Shaping a minibinder against a VOC family protein

The site on this VOC family protein from Actinomycetota poses a mixed chemical problem. Much of it is loop, with nonpolar side chains lying among charged groups and exposed backbone. A binder must cover the nonpolar parts while compensating any polar groups it takes away from water.

The target sequence is: MLDKTGGHDGKAAASGNRDRRSGSHGTVLLAIATEDPDRTAQFCVDVFEFKRVREARGIWGHGHILSDGTINLAILKFVTDAAAGVEKGVGFRGLHHIGFEVDDVDGTAARVEAAGASARSDIDDALGIPHDGPIKGEFKYEGPDGVVFDLSQPGVWQLS

The starting minibinder, 87 residues long, is: MEEIARKIAEKLKELVPDISESSAKTLGKYLAMAFIAFPDASPEELKEEIKIGIKYAKNEAGYNIPGTPEFLDELADFIVSLYEKSR

A model of the two together, with the target as the first chain:
Amino acid sequence: MLDKTGGHDGKAAASGNRDRRSGSHGTVLLAIATEDPDRTAQFCVDVFEFKRVREARGIWGHGHILSDGTINLAILKFVTDAAAGVEKGVGFRGLHHIGFEVDDVDGTAARVEAAGASARSDIDDALGIPHDGPIKGEFKYEGPDGVVFDLSQPGVWQLS
Amino acid sequence: MEEIARKIAEKLKELVPDISESSAKTLGKYLAMAFIAFPDASPEELKEEIKIGIKYAKNEAGYNIPGTPEFLDELADFIVSLYEKSR
């Protein structure tokens, strides 16, 4: 029996997404770093009618995962500089990273590295992301403008 | 921090013989961050935060580790003991 966490049509998002093209590179996550995740999440709920999907908590910090049916919005408070990215640190507030869903994480990662972007294994380690597990998700990279992004296989993020 | 993470990884391999070297190293680094994340915690508070981190590792991050109270207590007690020795 599937858990009914998430918004009104979370079941539809789990059955197949509209970005299931071979080689699809859909944007599925936007993360905001904040000192007060409760306030920021409530703002998104009140103003833009985001739905609360779940809570996130680990040694790295905590926050809220929201969705508007098209993207997940992660509202996160980091408690270590390493988890936030040492160049930003725990004091950073604002747009933090972007997550992409791709059919072939390893293949896409190879293209990312060939294009000169750097893996951020330091952030992966601070977040406890296993690299040899059955789920390939949230592997962090730094793009040409210093923007952190991650790659996830389908199913890691639920759009609704 | 590197030495603490290595000791945790070694303990993980002892307690979970089937854990991969890569997973033990990554999980060790992650759990070692508890000392930075909770610098003012009492030993009891630190143990509870570490147990939350172990549960996250199993249930959300997908590490192949036990979820039993006995395992959580033993690993968390070991990590707290490393903190006490490093003070």

All structures and binding effects here are model predictions, and experiments might show something different.

At the start, the binder's second helix lies across target I59, T80 and the stretch from D125 to G128, while its third helix meets target R57. Each variant is built on the running best, initially this starting design, and compared with it. Substitutions always refer to the binder.

T26S/Y56H is predicted to be advantageous and becomes the running best. In helix 2, the smaller serine gives up threonine's packing against target D125 and G128, only grazing D125. In helix 3, histidine settles against target R57, which the tyrosine merely brushed. Binder A61 also gains contact with target P130, while binder Y63 loses its hydrogen bond to the target G128 backbone. The benefit cannot be assigned to either substitution alone.

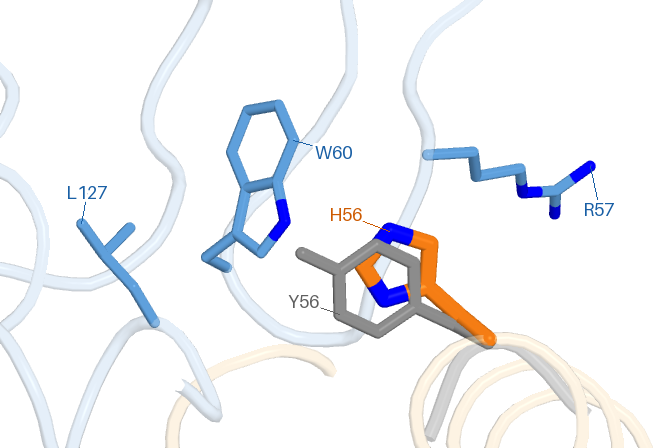
Y56H beside target R57, W60 and L127, with the old side chain in gray, the new one in orange and target residues in blue. Throughout, dashed lines are the polar contacts of just the one model drawn; some don't hold up in repeat predictions, and the text doesn't count them.

E49D makes binding less likely, by the model. The glutamate in helix 3 forms a salt bridge with target R57, whereas aspartate finds no lasting partner. The charge is the same, so a side chain one methylene shorter probably lacks the reach.

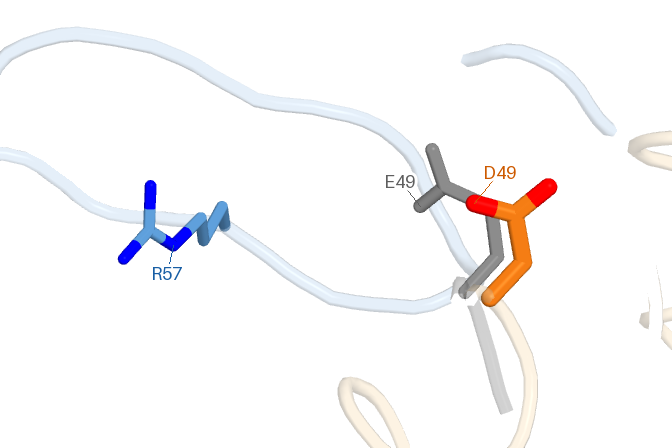
E49D shown with target R57.

Y30F is predicted to be severely damaging. The ring, in helix 2, still rests against target I59, A126, L127 and G128, but the hydrogen bond to the I59 backbone and the contact with target W60 disappear. Since only the hydroxyl is removed, that group appears to anchor the ring to the loop.

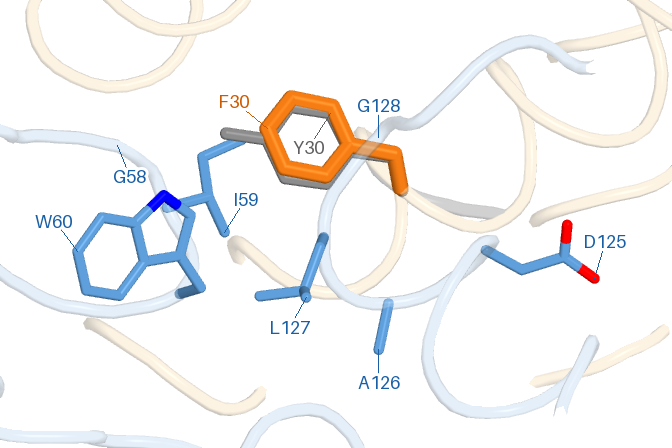
Y30F among target I59, W60 and D125 through G128.

With A37S, the model finds the design less likely to bind. Serine keeps this helix 2 position against target I59 and adds a hydrogen bond to its backbone, so the contacts do not explain the decline. An added hydrogen bond need not repay the cost of stripping water from its partners.

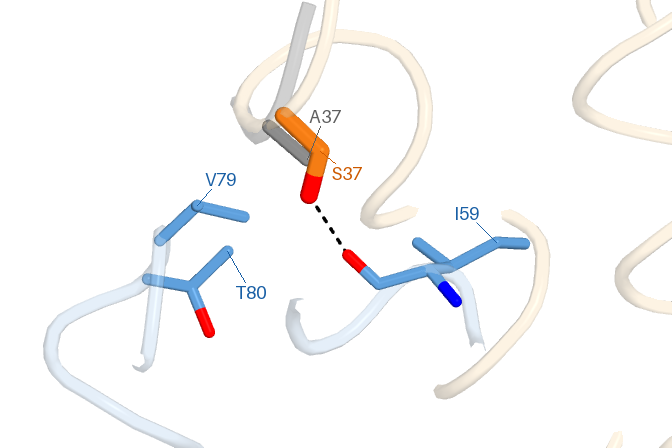
A37S near target I59, V79 and T80.

The pair Y30F/Y63V is far less likely to bind, by the model. Phenylalanine again loses the bond to the target I59 backbone and the contact with W60. In a binder loop, valine keeps Y63's contact with target P130 but not with G128. Binder S26 gains a hydrogen bond to target D125, without rescuing the variant. Y30F alone could account for a large setback, so the valine's effect is unclear.

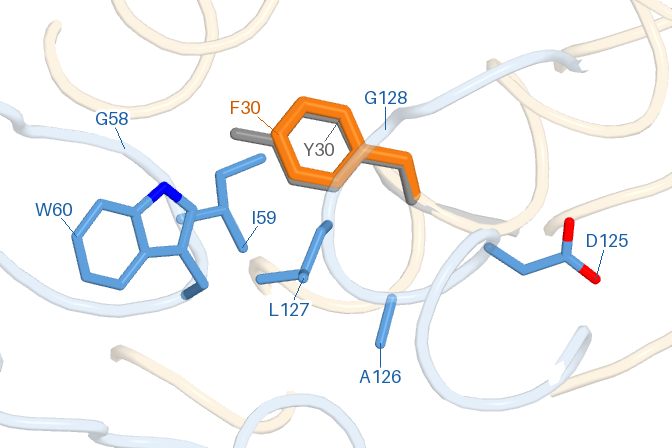
Y30F, from Y30F/Y63V, with target I59, W60 and D125 through G128.

P17G/M33T is predicted to be tolerated, making little difference, and is not carried forward. Binder loop position 17 has no stable contact with the target as either residue. In helix 2, methionine only skims target I59, T80 and A82, and threonine likewise skims I59 and T80, so little is gained or lost.

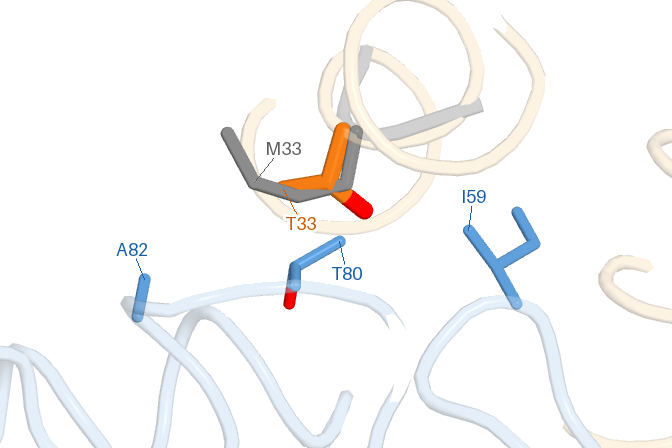
M33T alongside target I59, T80 and A82.

For A34E, the prediction is heavy damage. The alanine in helix 2 sits against target I59, and with glutamate the model cannot place the binder reliably. A long, charged side chain plausibly has neither room nor a partner against this nonpolar residue.

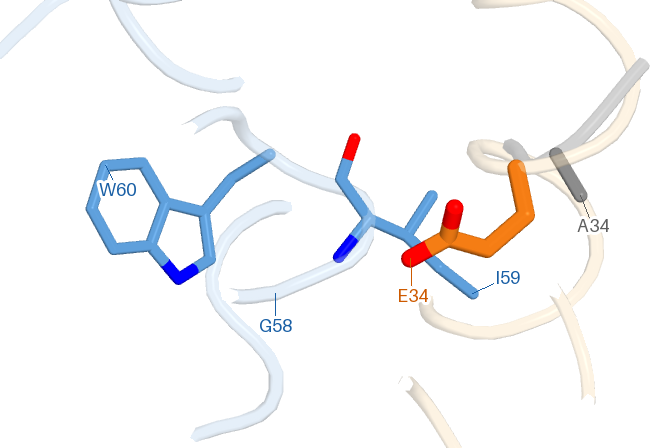
A34E laid onto the earlier design's pose, with target G58, I59 and W60.

Y30W leaves the design much less likely to bind, by the model. Tryptophan covers most of the same surface and bonds to the backbone of target A126, but loses the I59 backbone bond and the W60 contact. Binder A34 and A61 also lose their packing against target I59 and P130, respectively. Together with Y30F, this suggests that the placement of tyrosine's hydroxyl matters more than having some hydrogen bond.

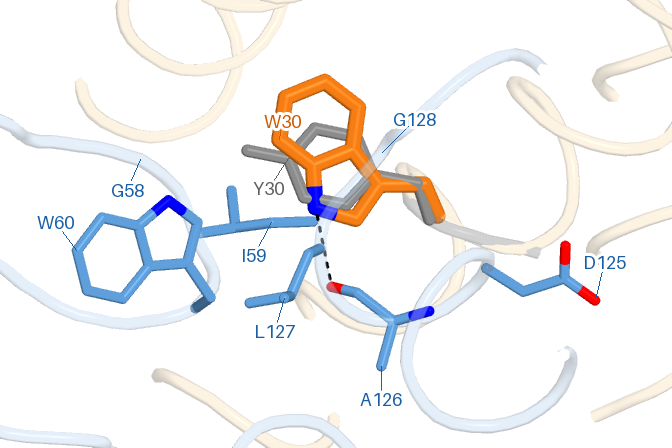
Y30W among target I59, W60 and D125 through G128.

A34L is predicted to be strongly damaging. Alanine's fit against target I59 again gives way to an uncertain binding arrangement. Leucine is nonpolar, so its shared fate with glutamate points to size as the likely problem.

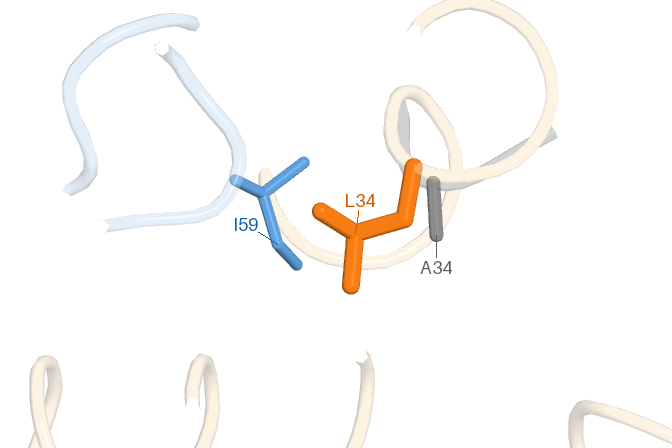
A34L superimposed on the earlier design's pose, next to target I59.

M33Q is predicted to be highly advantageous, and it joins T26S/Y56H in the running best. Where methionine made only glancing contact, glutamine nestles against target T80 and A126, hydrogen bonding to T80 and to the A126 backbone. An amide can both donate and accept hydrogen bonds, and here it seems to link separate stretches of the target with a reach that threonine lacked. Binder S26 also gains a bond to target D125, and binder H56 to the target R57 backbone. In exchange, binder Y30 loses its packing against target A126, as does binder F38 against target I59.

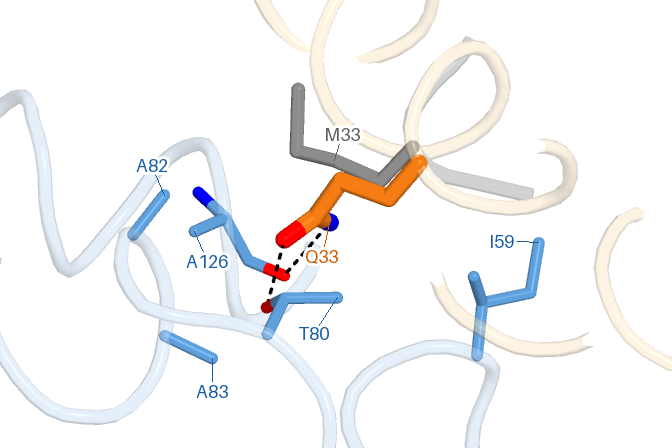
M33Q with target I59, T80, A82, A83 and A126.

By the model, S23Y makes binding far less likely. This serine in helix 2 hydrogen bonds to target D132, whereas tyrosine simply leans against D132 and P130. Although binder S22 picks up a bond to D132, the ring appears to be a poor replacement for a short, well-placed hydroxyl.

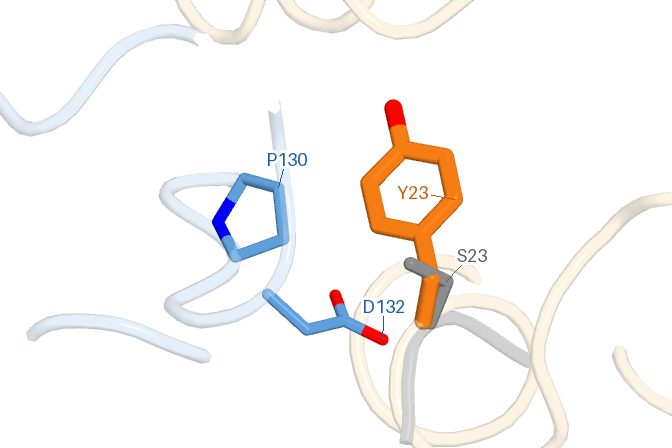
S23Y beside target P130 and D132.

Y63Q comes out as damaging in the prediction. Glutamine stays against target P130 and trades packing against G128 for a bond to its backbone. Binder I52 and H56 gain contacts, while binder A37 loses target I59. The flat aromatic ring may suit this glycine and proline surface better, though the scattered changes leave the cause uncertain.

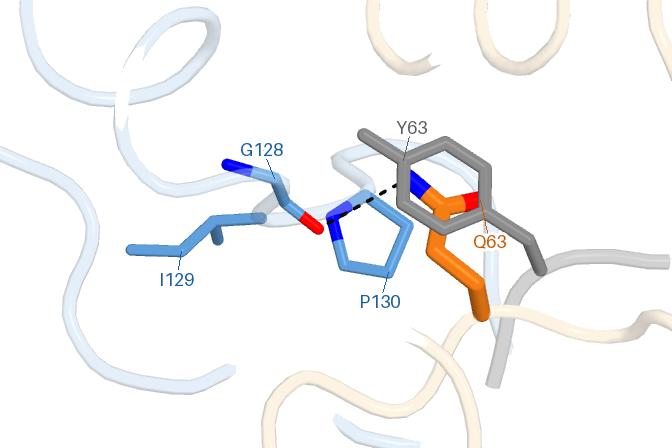
Y63Q next to target G128, I129 and P130.

S23R is much less likely to bind, according to the model. Arginine replaces serine's hydrogen bond with a salt bridge to target D132. Elsewhere, binder Y30 regains target A126 and binder A37 loses target I59. As with tyrosine, bulk is the probable difficulty, and a complementary charge does not overcome it.

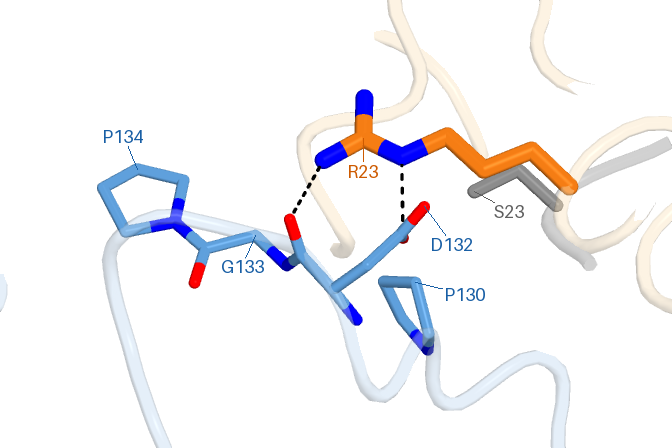
S23R with target P130, D132, G133 and P134.

The model treats A37T/A61L as tolerated, with no clear change, so the running best stands. Threonine keeps contact with target I59, bonds to its backbone and reaches V79. In helix 3, leucine meets target G128 where alanine met P130. Binder Y63 regains its bond to the G128 backbone, while binder H56 loses its packing against target R57. The substitutions may each be neutral or may offset one another.

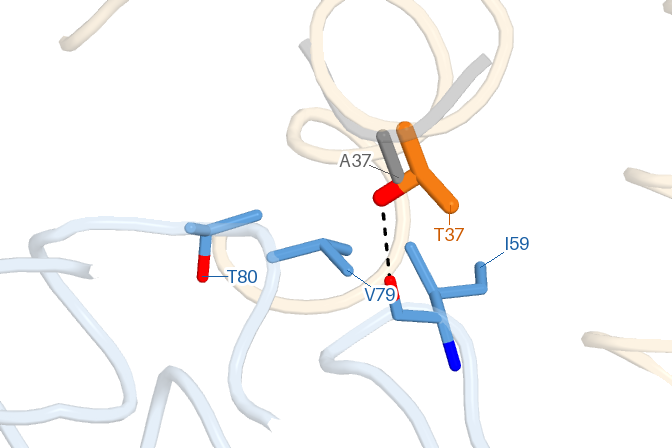
A37T near target I59, V79 and T80.

K29Y/G62W is predicted to do substantial damage. In helix 2, tyrosine lies against target D125 and A126 but forfeits lysine's salt bridge to D125, and binder S26 loses its bond there too. Tryptophan reaches target P134 and I135 from a loop position where glycine hardly met the target. The lost polar pairing, the loss of glycine's backbone freedom, or both could be responsible.

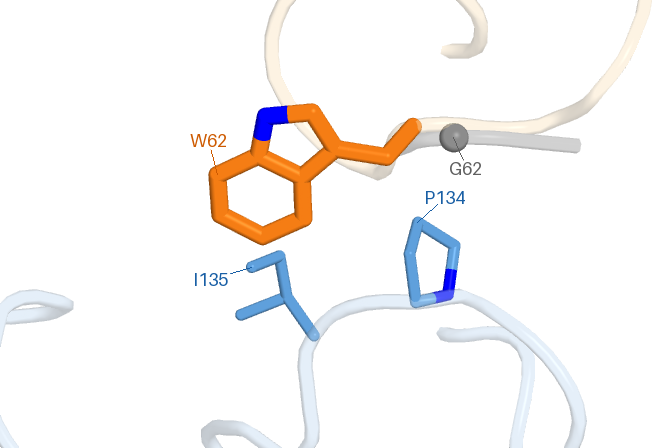
G62W beside target P134 and I135.

With A61V, modelled binding becomes far less likely. Valine touches target P130 as alanine did, but the interface shifts elsewhere. Binder S26 loses its bond to target D125, and binder Q33 loses its packing against target T80 and its bond to the A126 backbone, although binder Y30, F38 and I52 gain packing. Because leucine was tolerated alongside A37T, branching close to the helix backbone may matter more than size alone.

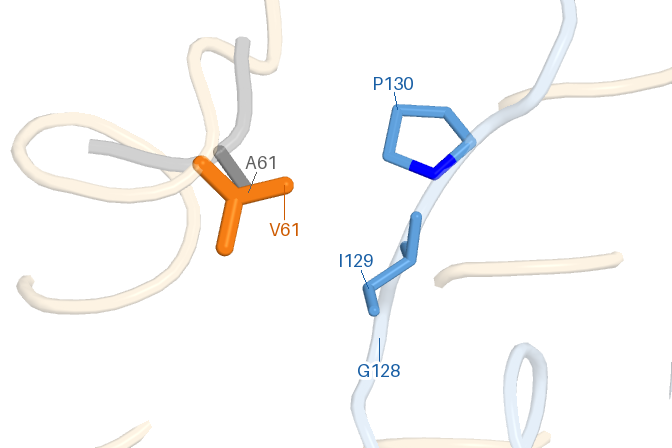
A61V next to target G128, I129 and P130.

The overall best design carries T26S/M33Q/Y56H and, by the model, is far more likely to bind than the starting design. Its interface is predicted with confidence.

Its sequence is: MEEIARKIAEKLKELVPDISESSAKSLGKYLAQAFIAFPDASPEELKEEIKIGIKHAKNEAGYNIPGTPEFLDELADFIVSLYEKSR

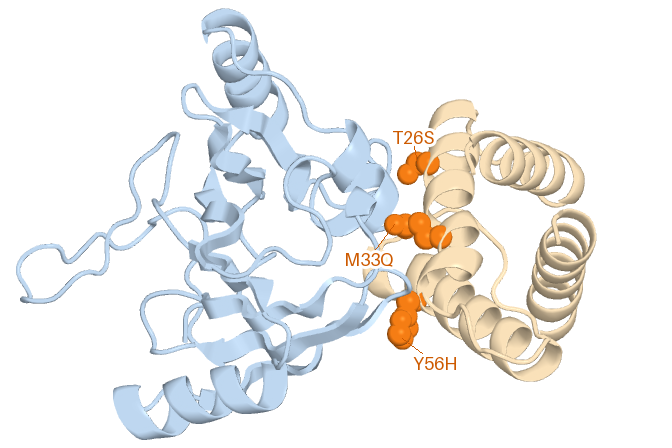
The whole final complex, with the target in pale blue, the binder in pale orange and side chains that differ from the start as orange spheres.

For this target, the predictions favor a second helix that combines precisely placed polar groups with small side chains. Binder position 30 calls for tyrosine, bonding to the target I59 backbone, and position 33 for glutamine, bridging target T80 and A126. Alanine suits position 34 against target I59, and serine suits position 23 beside target D132. The favored design also holds target D125 with binder K29 and S26, though neither position was varied alone.

Beyond that helix, the predictions favor glutamate at binder position 49, long enough to reach target R57, with binder H56 alongside. Binder A61 and an aromatic Y63 cover the target loop around P130. The changes to avoid are bulk at binder positions 23 and 34, other aromatic rings at 30, serine at 37, a shorter acid at 49, valine at 61 and glutamine at 63. A new hydrogen bond or salt bridge does not by itself improve predicted binding, so each should be weighed against the contacts it displaces.